Researcher: The target is a MORN repeat-containing protein from Actinomycetes, possibly just one domain: MRTRARVGIVAAMATVLVGATSTAAYADYYTSGCRNAYNDSGGLDCWVMFWKDGIALGGGEFHAYGEHLFAYDSWADGRGVYVGATWWEGSYKHSNGFKLTSGANTSRTLDLGNIPEGTSVTFTSCQTDDGALLNCRTQTARA

The starting binder is an antibody Fv: VH: QVQLVQSGAEVKKPGSSVKVSCKASGYTFNSYAMHWVRQAPGQGLEWIGYIAPSSGTTEYNQKFKDKATITADESTNTAYMELSSLRSEDTAVYYCARLDEDTQYWGQGTLVTVSS VL: DIQMTQSPSTLSASVGDRVTITCSASSSLIFVHWYQQKPGKAPKLLIYTTSRLASGVPARFSGSGSGTEFTLTISSLQPDDFATYYCHQLTILPFTFGQGTKVEVK

Predicted complex (target, then binder):
């Protein structure tokens, strides 16, 4: 499953700053998809990727095998990527995630702990800018 | 129908330079980065760099930073790569390519031969 | 730089064989792409985002993997499949290729 859609007019805001040197790279679209998990029968891995001019800026993934989040960021200017997961075990809601803002060509993994097999997991990824979450997209993964 | 048509093969002497062109048609040139990839005879593929034509932003593999200069001319939908201070190890086929996630277009390749 | 290491570098096989090529990345990646290249031709996209077939690619090709380990499988090798195969990552600069795997007639 794959999705490609435009993100708002974030680039237009960057061009309004006449005479300023901007290192900001706002996505002009995102892609997302899910695939059957490697080494985890019945699991579903899902990812989100943010793009500008056909170049990946950053993104993240939920991995069913090992129940973890992965994010990477290719931009160095204090902007970054958020990844998060939410799931239910009975009436109990679980939530965990992180922001990756540590610089260009960096990545991070977060172990979510054991999630029961077959559990639906809401995976969310956003861009970040000065701590704010932007352009958030979700996927329904499965542990 | 997307096409990337490159300039013809070049034979150059060491110390000279060469400029390879890549003319794009069939899509909005400014909406996609143009990549350059090389392949020396009998060798694998190496990514050189890209240009985003709308902003002029370039990124280079560090290996080629002092060797290659990538430019684009939006008025002619043409990307260029200039190789300077040519040496025999620069002999290769050079490809331009639009490398989308699910769809890719490659030029036919330009052989650059550097010999004394 | 992320190193992409393919194994094996050369593989001798017969028509009908099941062929498996691996690609190991020095750091975790969300996905890789696979290319087929024949002599004198530009590379052709075969598999994108680890597991999805590019347009027009036969169903005997498949891809899988996650993290640092990725595989390309040809379920029953055909004469048209003797070629060189590359894995490639297109997300973390610089965009690196594997060194290639040549599949040749046994």
């Amino acid at each position: 499953m794959r999705t490609r859609a435009r993100v708002g007019i974030v680039a237009a805001m960057a061009t309004v700053l006449v005479g300023a040197t901007s290192t900001a790279a706002y996505a002009d679209y995102y892609t997302s998809g899910c695939r059957n998990a490697y080494n985890d029968s019945g699991g579903l891995d899902c990812w989100v990727m943010f793009w500008k001019d056909g170049i990946a800026l950053g993104g993240g993934e939920f991995h069913a095998y090992g129940e973890h989040l992965f994010a990477y960021d290719s931009w160095a200017d204090g902007r970054g990527v958020y990844v998060g997961a939410t799931w239910w075990e009975g009436s109990y809601k679980h939530s965990n995630g992180f922001k990756l803002t540590s610089g260009a060509n960096t990545s991070r993994t977060l172990d979510l702990g054991n999630i029961p097999e077959g559990t639906s997991v809401t995976f969310t990824s956003c861009q970040t800018d000065d701590g704010a979450l932007l352009n958030c997209r979700t996927q329904t993964a499965r542990a | 129908q997307v096409q990337l048509v490159q300039s013809g093969a070049e034979v150059k002497k060491p110390g000279s330079s060469v400029k390879v062109s890549c003319k794009a048609s069939g899509y909005t040139f400014n909406s996609y980065a143009m990549h350059w990839v090389r392949q020396a005879p009998g060798q694998g593929l190496e990514w050189i760099g890209y240009i985003a034509p709308s902003s002029g932003t370039t990124e280079y593999n560090q290996k080629f930073k002092d060797k290659a200069t990538i430019t684009a001319d939006e008025s002619t939908n043409t990307a260029y790569m200039e190789l300077s201070s040519l040496r025999s190890e620069d002999t290769a086929v050079y490809y331009c390519a639009r490398l989308d996630e699910d769809t890719q277009y490659w030029g036919q390749g330009t052989l650059v031969t550097v010999s004394s | 730089d992320i190193q992409m290491t393919q194994s094996p570098s050369t593989l001798s096989a017969s028509v009908g064989d099941r062929v498996t090529i691996t690609c190991s990345a020095s750091s975790s990646l969300i996905f890789v792409h696979w290319y087929q290249q024949k002599p004198g031709k530009a590379p052709k996209l075969l598999i994108y985002t680890t597991s999805r077939l590019a347009s027009g690619v036969p169903a005997r090709f498949s891809g899988s993997g996650s993290g640092t380990e990725f595989t390309l499988t040809i379920s029953s090798l055909q004469p048209d499949d003797f070629a060189t195969y590359y894995c490639h990552q297109l997300t973390i600069l610089p965009f690196t290729f594997g060194q290639g795997t040549k599949v040749e007639v046994k």

Where do they meet?

Modeller: All structures and binding effects here are computed predictions, not measurements. Numbering runs sequentially along each chain; binder residues are marked heavy or light, and the rest are the target's.

Light I30 lies across target strands at W47, M49 and F70, with light I92 nearby on Y72. Heavy A33 and heavy Y50 meet the loop bearing I55, while heavy E101 and heavy D102 form salt bridges with R2.

Researcher: Light I92, in CDR-L3, rests on Y72. Is light I92→A predicted to compromise binding?

Modeller: Yes, severely. No reliable pose emerges, probably because a lone methyl group cannot cover the tyrosine ring.

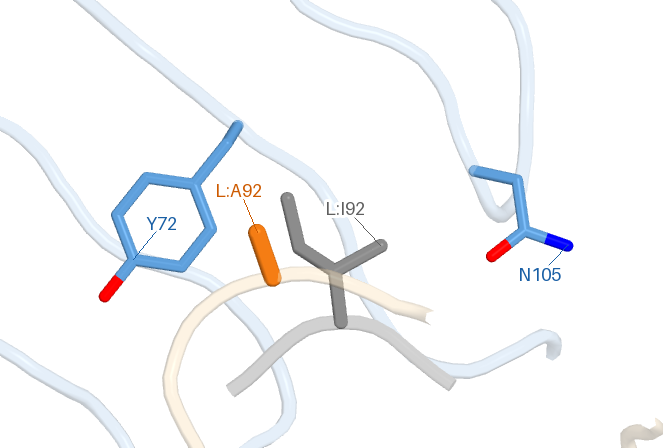
Light I92→A beside Y72 and N105, with the old side chain gray, the new one orange and target residues blue. These views use one predicted model apiece and draw its polar contacts as dashes; only those that persist from model to model count as bonds in the text.

Researcher: Heavy Y50, in CDR-H2, leans on I55. Can heavy Y50→W out-bind the starting design in the model?

Modeller: No, it falls far short, with no convincing placement. The larger indole may not fit against this loop.

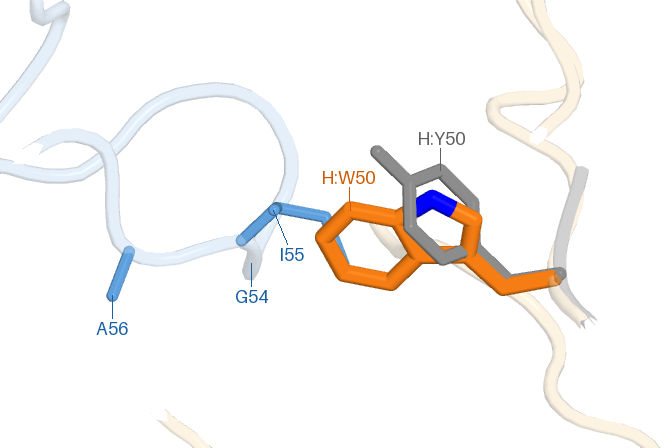
Heavy Y50→W overlaid on the earlier pose, near G54, I55 and A56.

Researcher: In CDR-H1, heavy N30 grazes D53, and heavy Y32 grazes R4 and D53. Light I30, in CDR-L1, covers its strand patch and hydrogen-bonds to R35 through its backbone. True or false: heavy N30→K/Y32→E with light I30→D weakens predicted binding.

Modeller: True, greatly, and the pose becomes uncertain. Burying aspartate among hydrophobic residues and beside E61 is a plausible cause, though no substitution is isolated.

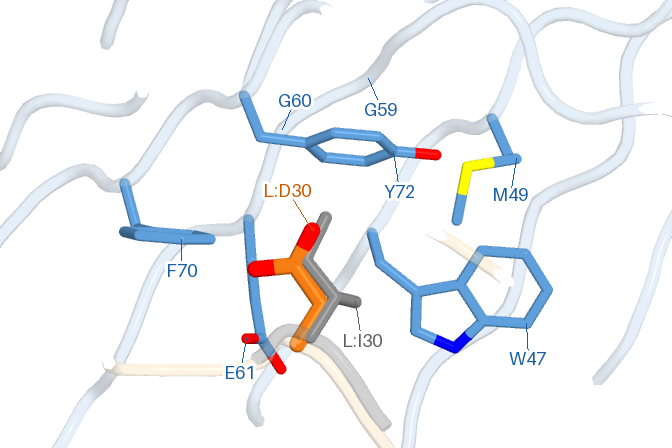
Light I30→D overlaid on the earlier pose, among W47, M49, E61 and F70.

Researcher: What is the expected outcome of heavy Y32→P alone, replacing the ring that skims R4 and D53?

Modeller: Likely improved binding, making this mutant the best design so far. Proline only brushes D53, while light I30 gains contact with G59. Proline may favorably stiffen CDR-H1; its own contacts explain little.

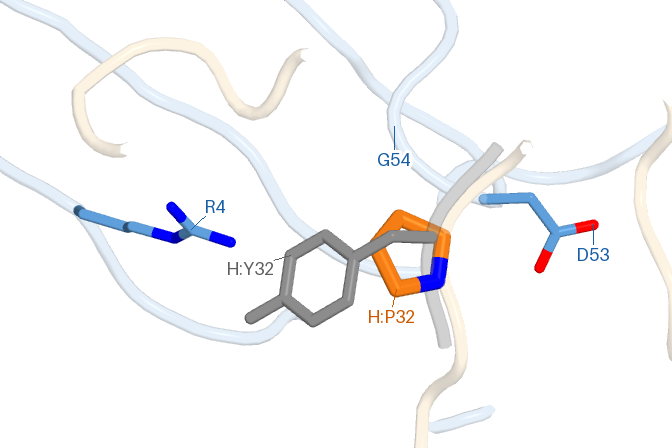
Heavy Y32→P near R4, D53 and G54.

Researcher: Light I30 now covers G59 too and retains its backbone bond to R35. Does light I30→P compromise predicted binding?

Modeller: Yes, badly, leaving no dependable pose. Proline lacks both a backbone NH and isoleucine's reach, so hydrogen bonding and packing may both suffer.

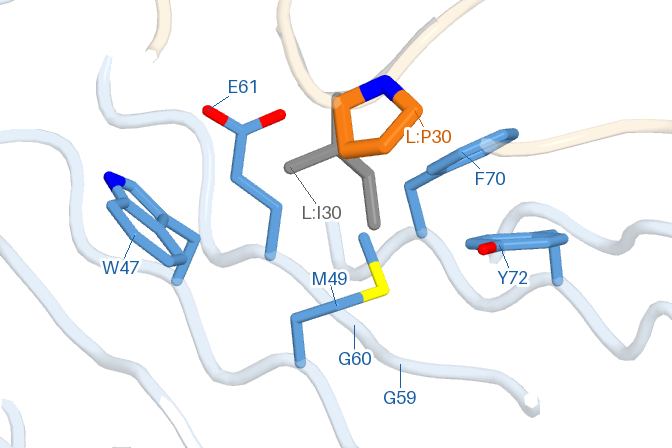
Light I30→P overlaid on the earlier pose, among W47, M49, G59 and F70.

Researcher: In CDR-L3, light I92 contacts Y72 and N105, and light F95 contacts I55. Can light I92→R/F95→Y out-bind the best design so far?

Modeller: Yes, it is predicted to, and both substitutions carry forward. Arginine stays on Y72, while the new tyrosine scarcely reaches I55. Arginine's long stem and cationic tip may suit an aromatic ring, but the credit cannot be separated.

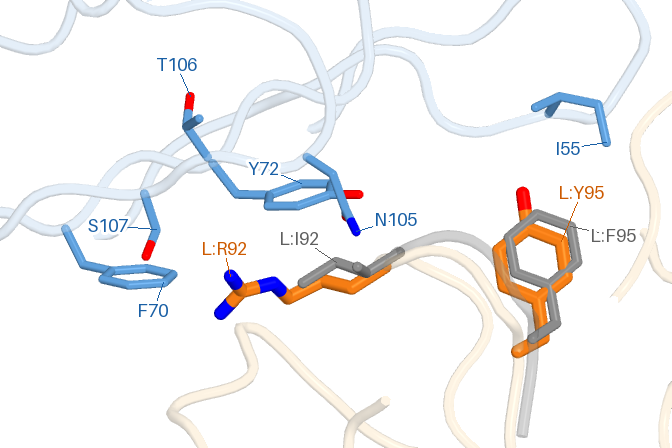
Light I92→R/F95→Y with I55, Y72, N105 and S107.

Researcher: Heavy E101, in CDR-H3, pairs with R2, hydrogen-bonds to T31 and lies against W51. Light I30 still holds its patch. True or false: heavy E101→D with light I30→P weakens modelled binding.

Modeller: True, by a wide margin, with no trustworthy pose. That proline is already damaging alone, so this says little about the shorter acid.

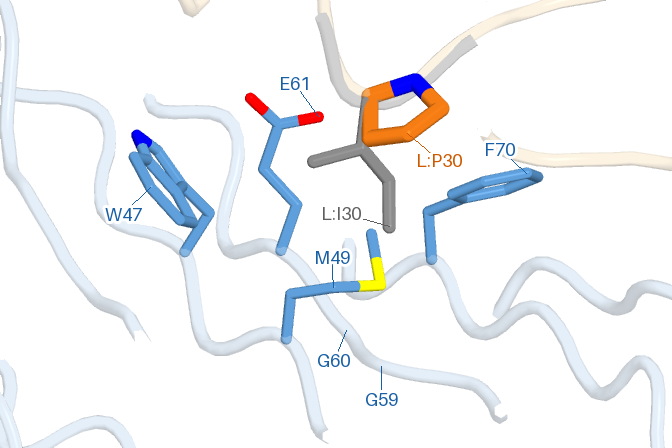
Light I30→P overlaid on the earlier pose, beside W47, M49, E61 and F70.

Researcher: Heavy Y50 contacts I55, light L29 grazes E61, and light R52, in CDR-L2, meets M1. What should we expect from heavy Y50→H with light L29→F/R52→Y?

Modeller: Binding is predicted to be greatly impaired. Histidine touches I55 and W75, phenylalanine reaches H63 and F70, and tyrosine contacts M1, R2 and W47. However, light I30 loses W47, G60 and its bond to R35, which may outweigh those additions.

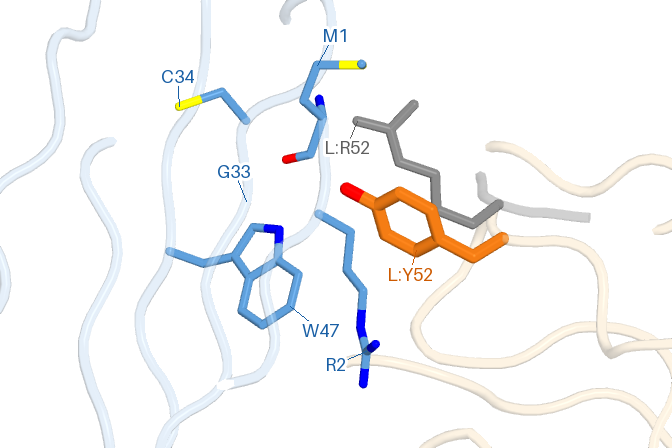
Light R52→Y near M1, R2 and W47.

Researcher: Heavy D102, in CDR-H3, forms salt bridges with R2 and R4. Does heavy D102→N compromise predicted binding?

Modeller: No, it roughly matches the best design so far, which stays unchanged. Asparagine makes no lasting contact, suggesting that these bridges contribute little, perhaps because water competes for the charges.

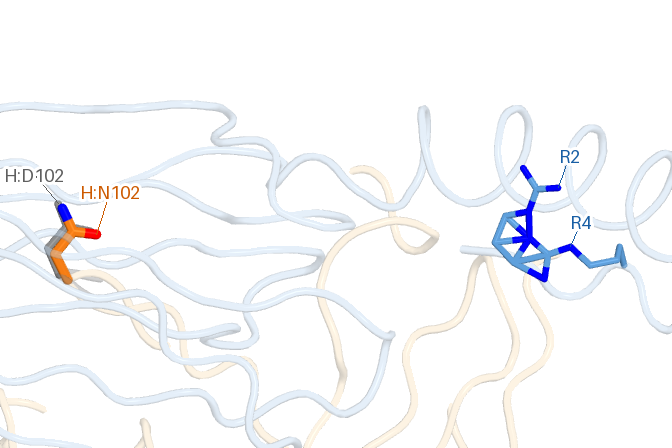
Heavy D102→N beside R2 and R4.

Researcher: Heavy T57, in CDR-H2, has no stable contact. Light S51, in CDR-L2, skims R35, and light L90, in CDR-L3, skims A56. Can heavy T57→K with light S51→D/L90→N out-bind the best design so far?

Modeller: Yes, according to the prediction, and all three are kept. Aspartate settles against R35, asparagine brushes W51 and A56, and lysine finds no steady partner. Light F31 gains W51, and the light L93 backbone bonds to Y72. Charge complementarity and better-seated loops may both contribute.

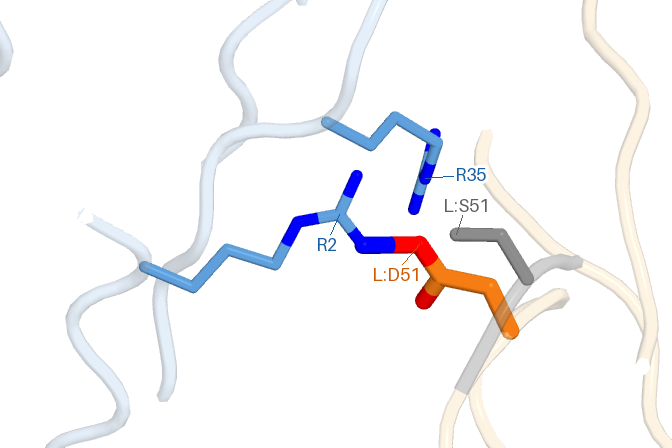
Light S51→D with R2 and R35.

Researcher: Heavy P32 brushes D53, light D51 rests on R35, and light Y95 grazes I55 and A56. True or false: heavy P32→I with light D51→A/Y95→M weakens computed binding.

Modeller: True, it becomes much weaker, with no credible placement. Losing proline's rigidity or the charge beside R35 could matter, but the methionine cannot be ruled out.

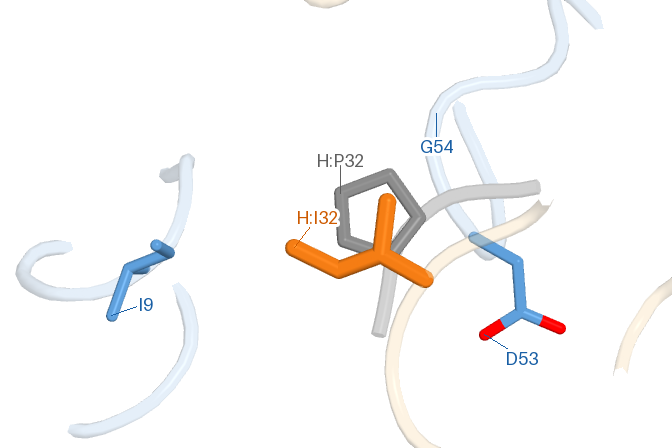
Heavy P32→I overlaid on the earlier pose, near I9, D53 and G54.

Researcher: Light R92 lies on Y72 and now hydrogen-bonds to S107. Give the expected outcome of light R92→Y.

Modeller: Likely impaired, so arginine stays. Tyrosine keeps both contacts and adds a backbone bond to Y72. But light T91 trades M49 and A56 for packing against Y72, and light L93 loses its Y72 bond. The rigid ring may unsettle its neighbors.

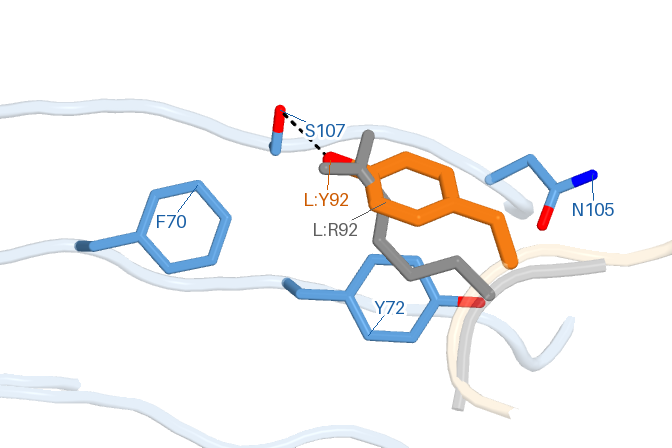
Light R92→Y among F70, Y72, N105 and S107.

Researcher: Light N90 makes only glancing contact with W51 and A56. Does light N90→S compromise predicted binding?

Modeller: Yes, it does. Serine still brushes A56 but misses W51. Asparagine's extra reach may help, though such faint contacts hardly explain the difference.

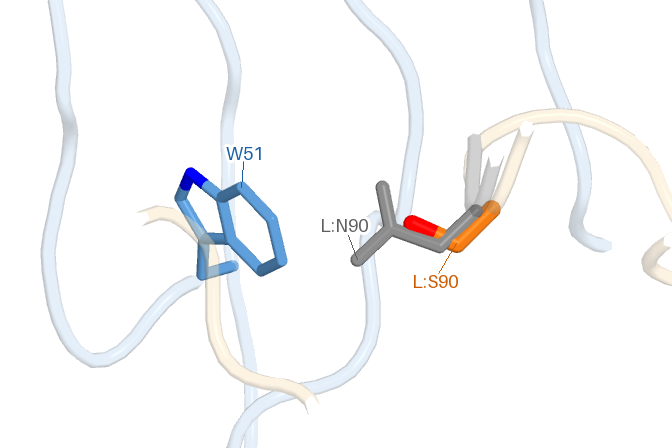
Light N90→S beside W51.

Researcher: Light Y48, in the framework, now has no persistent contact, and the light L93 backbone bonds to Y72 and N105. Can light Y48→H/L93→M out-bind the best design so far?

Modeller: No, the prediction is a near tie, and neither is kept. Histidine grazes R2, while methionine retains only the N105 bond. Contact through the backbone may make light position 93 tolerant of a similar side chain.

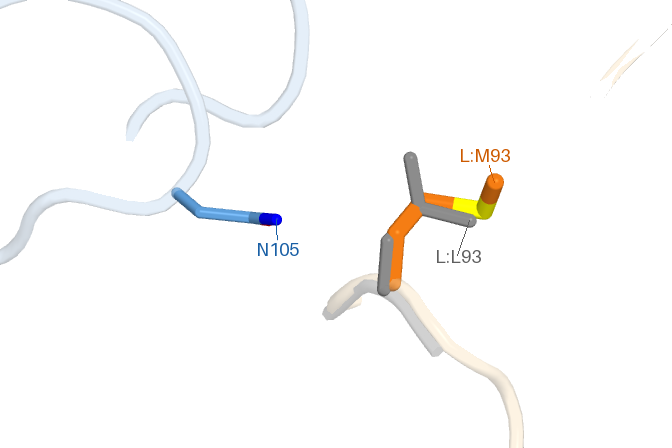
Light L93→M beside N105.

Researcher: Heavy Y50 contacts I55, heavy E101 bonds to T31 and touches W51, and light T49, in CDR-L2, meets W47. True or false: heavy Y50→T/E101→H with light T49→I weakens predicted binding.

Modeller: True, and the pose shifts. Threonine meets W75 instead of I55, histidine keeps the packing without the T31 bond, and isoleucine adds T31 and a backbone bond to R35. Despite new CDR-H2 contacts, light I30 loses G59 and light D51 loses R35. The shift may cost more than it gains.

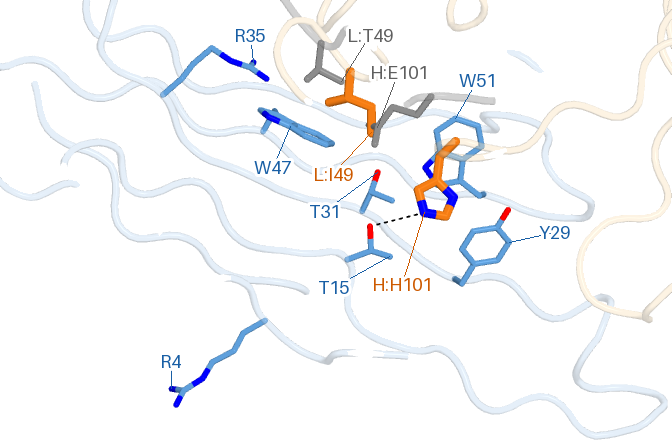
Heavy E101→H and light T49→I with T31, R35, W47 and W51.

Researcher: Which design is best overall?

Modeller: The one carrying heavy Y32→P/T57→K and light S51→D/L90→N/I92→R/F95→Y. It has a confidently modelled interface and is predicted to bind far better than the start: VH: QVQLVQSGAEVKKPGSSVKVSCKASGYTFNSPAMHWVRQAPGQGLEWIGYIAPSSGKTEYNQKFKDKATITADESTNTAYMELSSLRSEDTAVYYCARLDEDTQYWGQGTLVTVSS VL: DIQMTQSPSTLSASVGDRVTITCSASSSLIFVHWYQQKPGKAPKLLIYTTDRLASGVPARFSGSGSGTEFTLTISSLQPDDFATYYCHQNTRLPYTFGQGTKVEVK

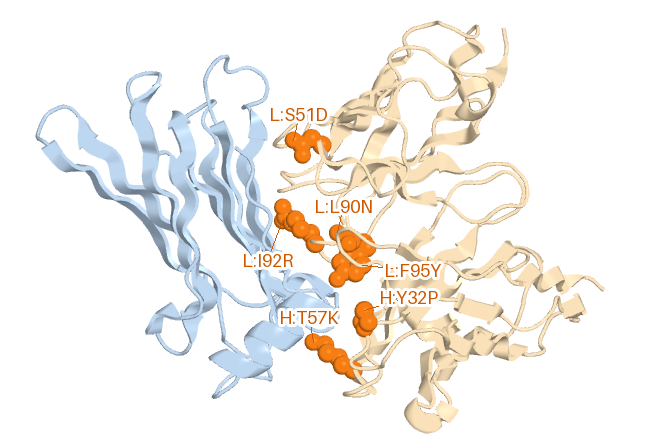
The final complex, with the target pale blue, the binder pale orange and side chains that differ from the start as orange spheres.

Researcher: What does this target want from a binder?

Modeller: The predictions favor hydrophobic side chains over W47 and M49, supplied by light I30 and light F31. At Y72 they favor a long, flexible side chain such as light R92, flanked by backbone hydrogen bonds from light T91 and light L93. Heavy A33 and heavy Y50 hold I55, while heavy E101 bonds to T31.

They also prefer proline over tyrosine at heavy 32 and asparagine over serine at light 90. An acid facing R35 appears useful, although its effect is never isolated, whereas the heavy D102 salt bridges look dispensable.

They argue against proline, and probably an acid, at light 30, alanine or tyrosine at light 92, and tryptophan at heavy 50. Extra contacts appear to be a poor trade when they loosen light I30 or CDR-L3.